# Designing a nanobody against the bacterial toxin RelE, one substitution at a time

The most distinctive residue at this site is an arginine, exposed on a strand of the target, RelE, the toxin of a bacterial toxin-antitoxin pair. It offers a positive charge and a flat face. Around it lie a helix with acidic and basic residues and a loop rich in histidine, proline and greasy side chains.

Target, RelE: MKPAIFHPAARETIRAFPTAVKRDLGKAILDLQKGHHLGMPLSRPMPEVAVGVEELRIRDEAGIYRTFYFKKSKRGILIPHACVKKTQKTPKHEVALARKRLKEMWDEEQQTHDRA

Starting binder, a nanobody: QVQLVESGGGSVQAGGSLRLSCAASGSTSSIKVMGWFRQAPGKEREGVAALFTGDGDTYYANSVKGRFTVSLDNAKNTVYLQMNSLKPEDTALYYCAASRLRYISLKPSGYYQYWGQGTQVTVSA

In silico complex, binder last:
Amino acid sequence: MKPAIFHPAARETIRAFPTAVKRDLGKAILDLQKGHHLGMPLSRPMPEVAVGVEELRIRDEAGIYRTFYFKKSKRGILIPHACVKKTQKTPKHEVALARKRLKEMWDEEQQTHDRA
Amino acid sequence: QVQLVESGGGSVQAGGSLRLSCAASGSTSSIKVMGWFRQAPGKEREGVAALFTGDGDTYYANSVKGRFTVSLDNAKNTVYLQMNSLKPEDTALYYCAASRLRYISLKPSGYYQYWGQGTQVTVSA
């Protein structure tokens, strides 16, 4: 089972999600860790962040809780960013944050590889 | 603790219409998603359409978009599937399903906790 690896900012955002949302998100992440493919509408490809990035979408009355992930890393399931918005389309600002934070996680991965 | 009973299946000619109903009873307050799946002989069960019970927002399989409409009558705890422009390939056993999860999946296994017995839809050429 692959580990789930959270960017610190994503972990903090997810910690603030409602308990019921975190439970449902946990099930989806566990399925990813087991190697299951998640499809639309739960998981939406997000190539505007990077090739291979997808977005989990969990809904309640406050909006759509979005969690970005990348599962092709040797480290496991990378989770660079999360947010909640009422809009169906992911705002450009959130896409930019996801891209930036994924790059930070990739750079950390390269640093570990160079030390090995 | 949730029972789902489908009705409305039958035989029609291609191009015809049918309306399926699924009445939910029991501990229905926990249900966040209701939807329809179908299984043709020799094929795997596949998702057709689903909605969020809270706001009524919907999702459709590509094969049925524009032809099928899923809807909910909250007062009766009943979800409907209006099937228009039916094709022979729509022939299948149609199942109602309900989920406590706050997301829609068109994959049946592991995502829906309650299932009806199914109602047959047969579309002849």

Numbering runs sequentially along each chain, not by an antibody scheme. The structures and binding effects here are all computed, and only experiments could confirm them.

The arginine is the target's R59. In the starting model the binder's CDR2 surrounds it: F52 rests against it, while D55 and D57 form salt bridges with it. Y59, also in CDR2, covers the target's M40 and P41. CDR3 does the rest. Its R102 pairs with the target's D24, Y103 sits among D24, L42 and I58, and Y111 lies over K27 and hydrogen-bonds to D31.

Each variant below is built on the best design so far, the incumbent, and compared with it.

## Y103M with K107R

This variant makes two CDR3 substitutions, Y103M and K107R. Together they are predicted to be advantageous, and the variant becomes the incumbent. Y103 touched the target's D24, L42 and I58; M103 keeps those contacts and adds K27 and A28. K107 used its side chain to hydrogen-bond to the backbone of H37, whereas R107 only grazes that residue. Methionine's flexible, greasy chain may suit this mixed pocket, but the pair was not separated.

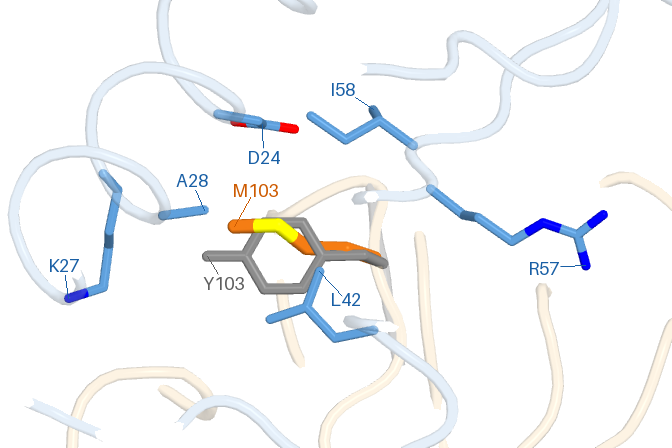
Close-up of Y103M near the target's D24, K27, A28, L42 and I58, with the old side chain in gray, the new one in orange and target residues in blue. Each close-up shows one of several predicted models, with close polar atoms joined by dashes; the text counts only contacts that most of the models share.

## F52W

The substitution is F52W, in CDR2. It is superior by the score and is carried forward. Both side chains lie against the target's R59, and tryptophan's larger aromatic surface plausibly suits that arginine better. The rest of the contact picture is mixed. The binder's R102 now touches A20 and R107 reaches L38, yet the salt bridges from D55 to R59 and from R102 to D24 are gone. The contacts alone don't fully account for the gain.

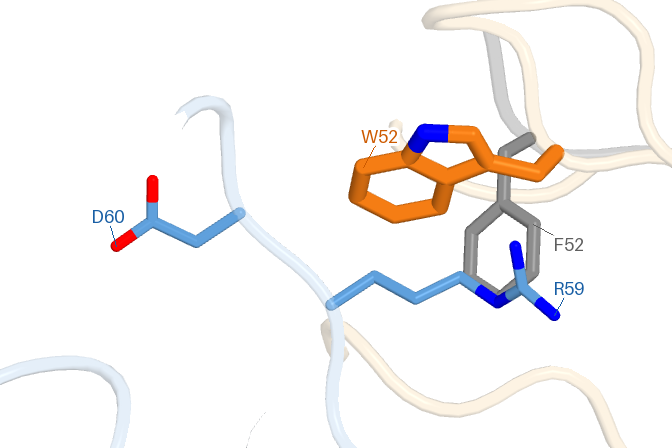
Close-up of F52W beside the target's R59 and D60.

## R102F with M103F

Here two neighbors in CDR3 change, R102F and M103F. The pair is predicted to weaken binding severely, so the incumbent stays. F102 keeps the backbone hydrogen bonds to the target's D24 and R59 and lies against A20, D24 and D60. F103 touches the same D24, L42 and I58 as methionine did. One likely problem is that a greasy ring replaces a positive charge close to two acids, D24 and D60. Which substitution costs more is unknown.

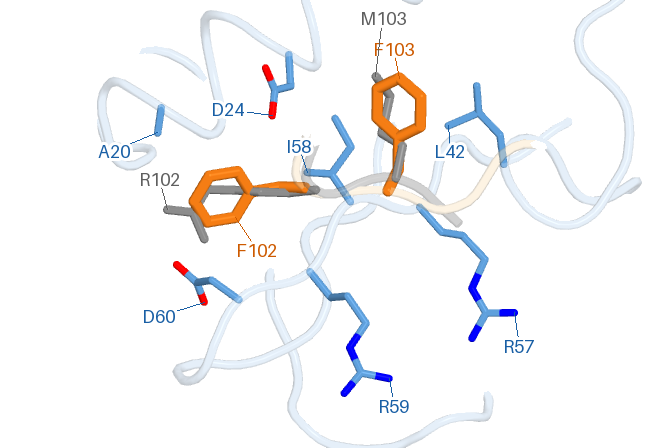
Close-up of R102F and M103F near the target's A20, D24, L42, I58, R59 and D60.

## R102Q with M103E

The same two positions now carry R102Q and M103E. This variant is far inferior by the score, and the incumbent is unchanged. The model cannot place either new side chain reliably, so there are no new contacts to interpret. What is replaced is clear: an arginine touching the target's A20, and a methionine set among D24, L42 and I58. The pair removes a positive charge and adds a negative one near D24, which is probably unfavorable.

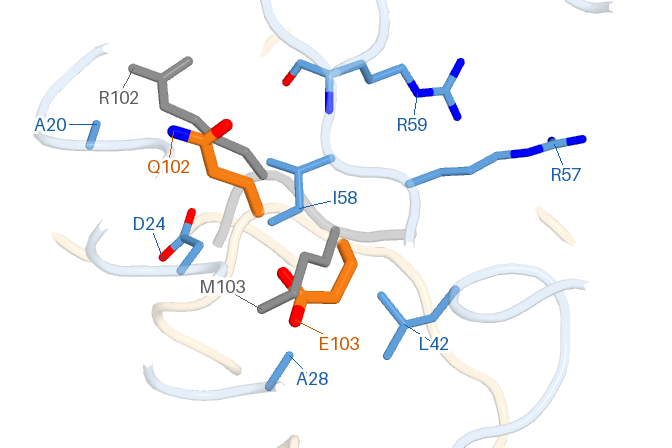
Close-up of R102Q and M103E near the target's A20, D24, L42, I58 and R59.

## M103Y with Y111Q

This variant combines M103Y and Y111Q, both in CDR3. It is predicted to be severely damaging and is dropped. Y103 recovers the methionine's contacts with the target's D24, L42 and I58. Q111 does not replace its predecessor: Y111 covered K27, D31 and L42 and hydrogen-bonded to D31, while glutamine only brushes K27. R107 also loses its contacts with H37 and L38. The loss of an aromatic ring at 111 is a reasonable suspect, though M103Y may contribute.

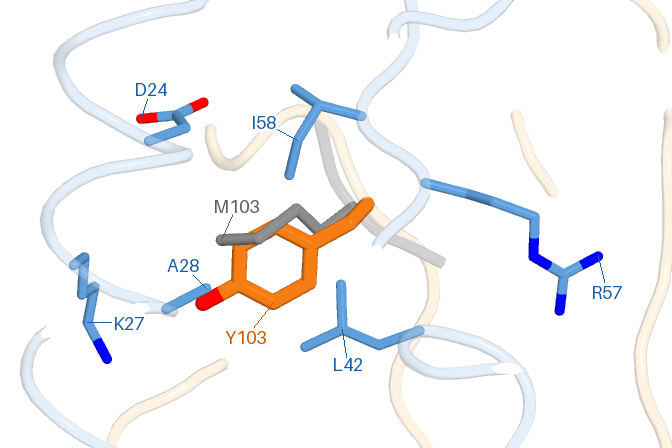
Close-up of M103Y near the target's D24, K27, A28, L42 and I58.

## D57E

A single CDR2 substitution, D57E, lengthens an acid by one carbon unit. It is predicted to be tolerated, with no real change, so the incumbent remains. E57 keeps the salt bridge with the target's R59 but loses the hydrogen bond D57 made to Q88. The retained negative charge probably matters more here than the exact length of the side chain.

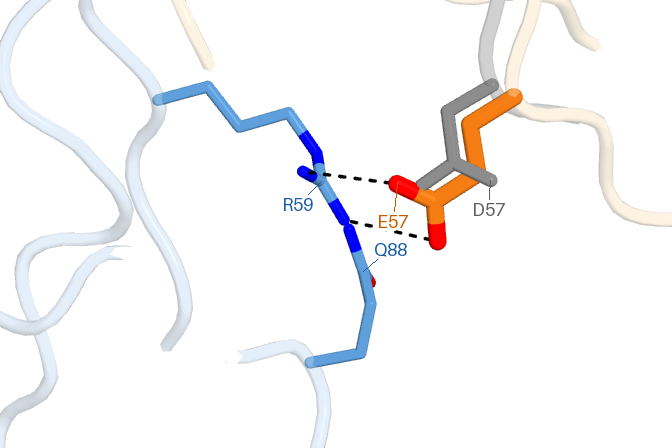
Close-up of D57E with the target's R59 and Q88.

## S105R with R107Y

Two CDR3 positions change, S105R and R107Y. By the score the variant is far inferior, and it goes no further. Neither new side chain has a dependable position in the model. Before the change, S105 only skimmed the target's P41, while the R107 side chain hydrogen-bonded to the backbone of H37 and rested on L38. The pair puts a large charged group where a small one sat and takes the charge away from 107. Either could hurt, and nothing here tells them apart.

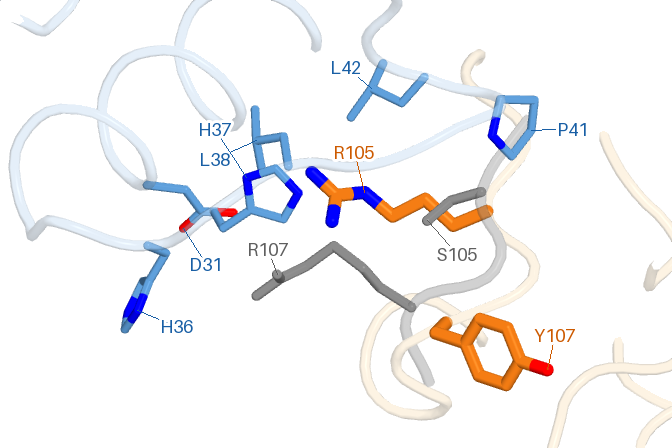
Close-up of S105R and R107Y near the target's D31, H36, H37, L38, P41 and L42.

## R102K with G110N

This variant has R102K and G110N, both in CDR3. It is predicted to be damaging, and the incumbent holds. K102 keeps the backbone hydrogen bonds to the target's D24 and R59, but its side chain leaves A20 for D60. At 110, the glycine's backbone hydrogen bond to K27 disappears, and asparagine makes only slight contact with K27 and D31. Adding a side chain where glycine had none may disturb the local fit, but the lysine could equally be responsible.

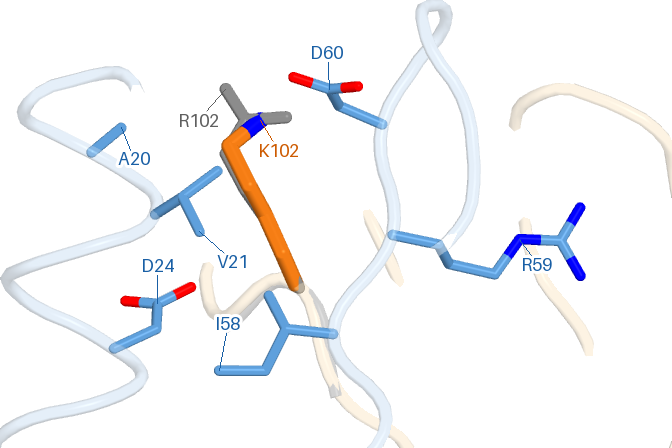
Close-up of R102K near the target's A20, V21, D24, I58, R59 and D60.

## S105Y

The lone substitution is S105Y, in CDR3. It is predicted to weaken binding, and the incumbent stays in place. Serine made only light contact with the target's P41; tyrosine lies against L42, and R102 gains a salt bridge with D60. Against that, R107 loses both H37 and L38, and G110 loses its backbone hydrogen bond to K27. The likely reading is that a bulky ring at 105 costs its neighbors more than it earns.

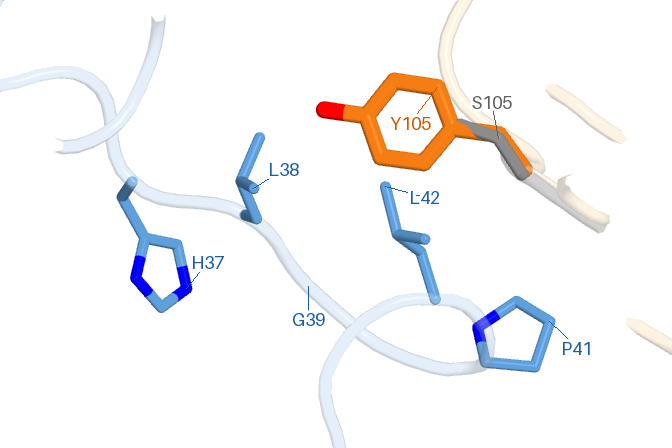
Close-up of S105Y near the target's H37, L38, G39, P41 and L42.

## M103Y with R107E

M103Y returns, this time beside R107E. The variant is predicted to be severely damaging and is set aside. Y103 again touches the target's D24, L42 and I58. E107 holds no lasting contact, where R107 had bonded to the H37 backbone and covered L38. Contacts from L101 to D24, I104 to R59 and Y111 to K27 also vanish. Reversing the charge at 107 is a plausible cause, but the tyrosine cannot be cleared, since both of its outings from this incumbent came with a partner.

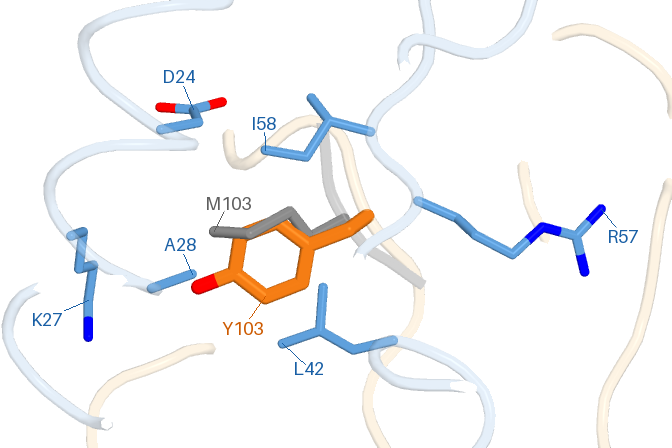
Close-up of M103Y near the target's D24, K27, A28, L42 and I58.

## M103I

Now position 103 changes alone, with M103I. The score barely separates it from the incumbent, which is kept. Isoleucine meets the same target residues, D24, L42 and I58. Around it, R102 trades its contact with A20 for a salt bridge with D60, and Y111 no longer rests on D31, though its hydrogen bond there remains. Both side chains are greasy and similar in size, which probably explains the near tie.

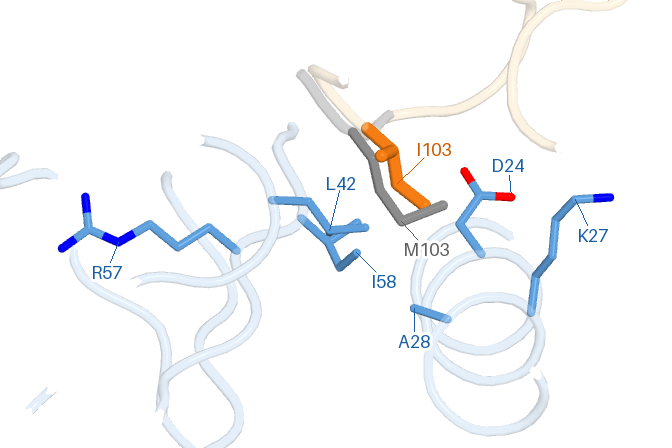
Close-up of M103I near the target's D24, K27, A28, L42 and I58.

## Y59V

The substitution is Y59V, in CDR2. Taken alone, it is predicted to weaken binding severely, and the incumbent stands. Tyrosine covered the target's M40 and P41; valine reaches only P41. I104 also loses P41, although L106 picks it up, and D55 regains its salt bridge with R59. Valine is smaller and has no ring, so it probably leaves this greasy patch poorly covered.

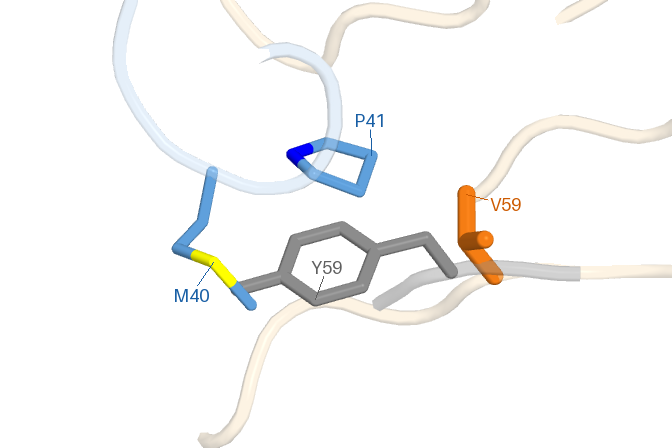
Close-up of Y59V with the target's M40 and P41.

## R107I

Another single substitution, R107I, is made in CDR3. It is inferior by the score, and the incumbent is retained. Isoleucine still rests on the target's L38 but gives up the side-chain hydrogen bond to the H37 backbone. The backbone bond from G110 to K27 goes too. Exchanging a polar, charged side chain for a purely greasy one appears to be a poor trade here.

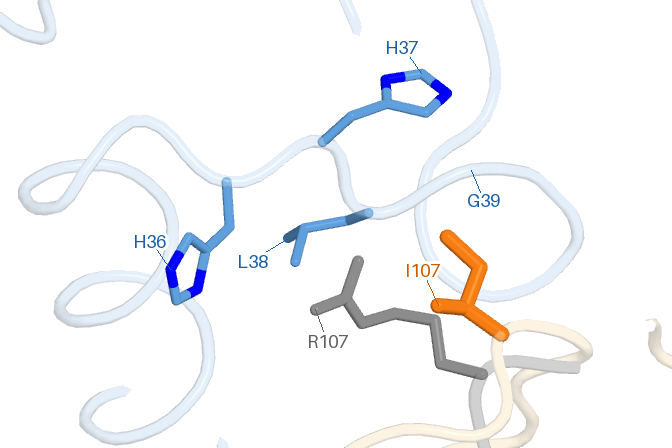
Close-up of R107I near the target's H36, H37, L38 and G39.

## Y59F

Position 59 is revisited with Y59F, which removes only the hydroxyl. It is predicted to be tolerated, scoring about level with the incumbent, which is not replaced. Phenylalanine lies on the target's M40 and P41 just as tyrosine did. The ring seems to do the work, with little owed to the hydroxyl.

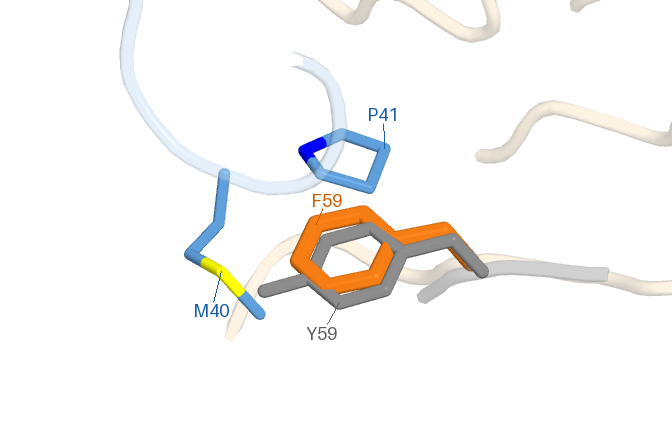
Close-up of Y59F with the target's M40 and P41.

## D57E with P108M

This variant joins D57E in CDR2 to P108M in CDR3. It is predicted to strengthen binding and becomes the incumbent. E57 keeps both the salt bridge with the target's R59 and the hydrogen bond to Q88. P108 had no lasting contact, whereas M108 lies against D31, H36 and L38. D55 regains its salt bridge with R59, and M103 again reaches K27 and A28, while Y59 gives up M40. Because D57E alone changed little on the same background, the gain probably comes from M108's added greasy surface, or from the two together.

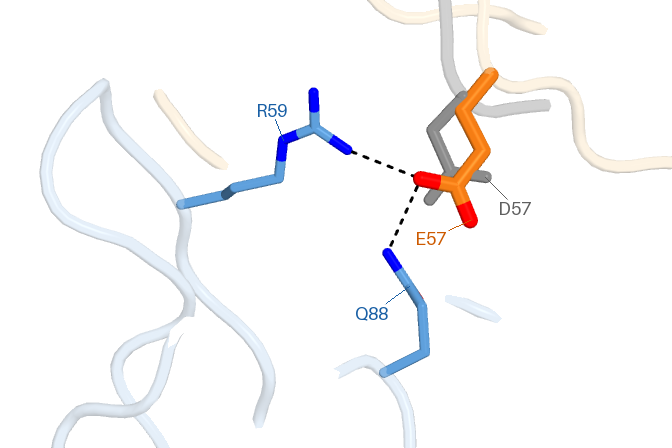
Close-up of D57E with the target's R59 and Q88.

## L101D with Y111R

Two CDR3 side chains are exchanged for charged ones, L101D and Y111R. The variant is far inferior by the score, leaving the incumbent as it was. The new side chains have no trustworthy placement. L101 had rested on the target's D24 and K27, and Y111 had covered K27, D31 and L42 while hydrogen-bonding to D31. Losing a greasy side chain and an aromatic one together probably strips away much of the cover over this helix, though the shares are unknown.

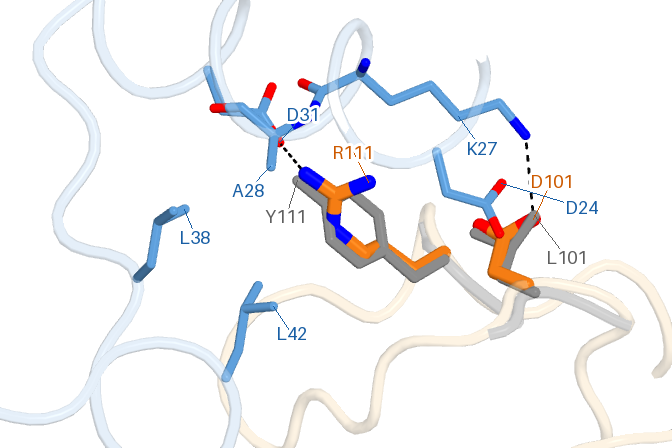
Close-up of L101D and Y111R near the target's D24, K27, A28, D31, L38 and L42.

## L106M with R107H

The next pair is L106M and R107H, in CDR3. It is predicted to be tolerated, with the score essentially unchanged, so the incumbent continues. M106 touches the target's M40 and P41 only lightly, where L106 had rested firmly on P41. H107 moves to G39, giving up the H37 backbone bond and the contact with L38. Histidine at least remains polar, which may help it pass, but the contacts don't really explain why so little is lost.

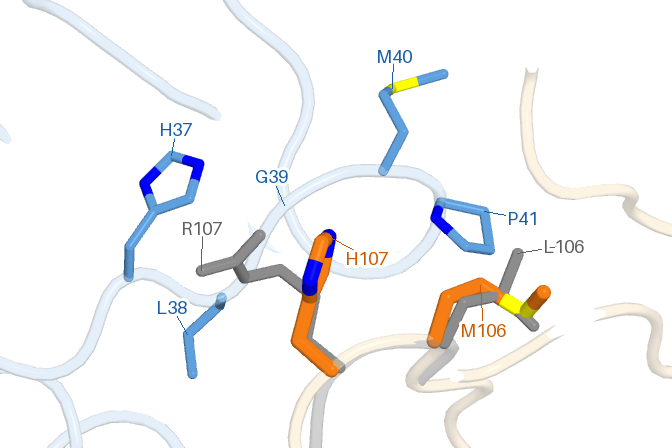
Close-up of L106M and R107H near the target's H37, L38, G39, M40 and P41.

## W52D with M103N

This variant pairs W52D in CDR2 with M103N in CDR3. It is predicted to be severely damaging, and the incumbent is kept. Neither replacement can be positioned with any certainty. W52 had lain against the target's R59, and M103 had touched D24, K27, A28, L42 and I58. Both substitutions swap a large greasy surface for a small polar one, which is the likely trouble, even though an aspartate might have been expected to attract R59.

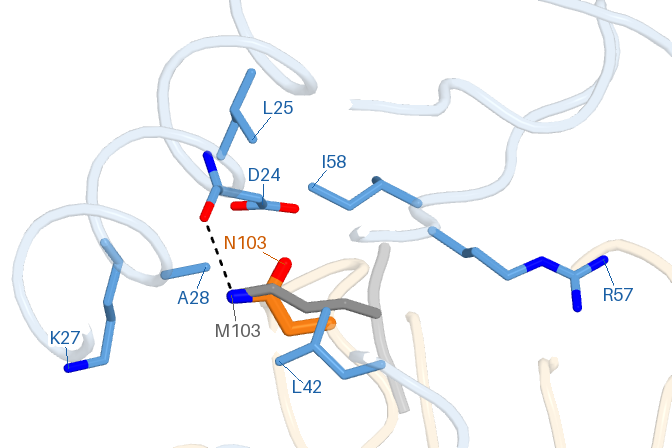
Close-up of M103N near the target's D24, K27, A28, L42 and I58.

## The final design

The best design overall is the D57E with P108M variant, which also carries F52W, Y103M and K107R. It is predicted to be far superior to the starting nanobody, and its modelled interface is confident.

Final binder: QVQLVESGGGSVQAGGSLRLSCAASGSTSSIKVMGWFRQAPGKEREGVAALWTGDGETYYANSVKGRFTVSLDNAKNTVYLQMNSLKPEDTALYYCAASRLRMISLRMSGYYQYWGQGTQVTVSA

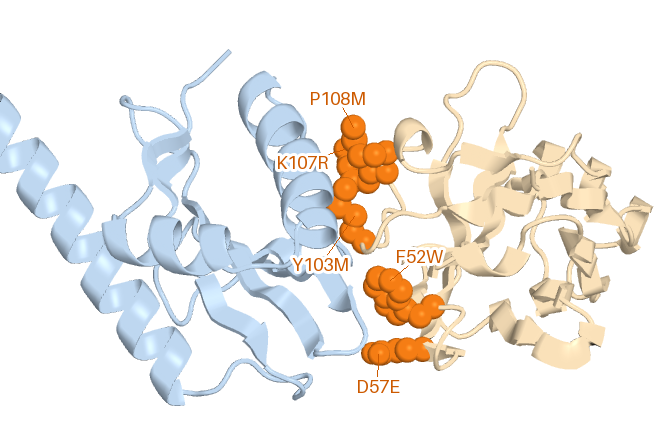
The whole final complex, with the target in pale blue, the binder in pale orange and the side chains that differ from the start as orange spheres.

## What this target wants from a binder

Around the target's R59, the predictions favor a broad aromatic at binder position 52, with tryptophan ahead of phenylalanine, and an acid at 57, where aspartate and glutamate score alike. Over M40 and P41, they favor an aromatic ring at 59: phenylalanine matches tyrosine, while valine alone is a large step down.

In the pocket formed by D24, K27, A28, L42 and I58, position 103 favors a flexible or branched greasy side chain, methionine or isoleucine. Polar or acidic replacements there appeared only in failing pairs, as did a return to an aromatic, so the evidence against each is suggestive. The same caution applies to arginine at 102, leucine at 101 and tyrosine at 111: every replacement failed, but always with a partner.

Along the H36 to L38 loop, the predictions favor a polar, preferably basic side chain at 107. Isoleucine is worse on its own, glutamate failed in company, and histidine passed alongside L106M. Methionine at 108 probably adds useful greasy contact nearby. Position 105 seems best left small, since tyrosine there is damaging by itself.

The things to avoid, then, are shrinking the ring at 59, crowding 105 and making 107 purely greasy. With less certainty, the list extends to putting acids or small polar groups where greasy side chains now cover the site.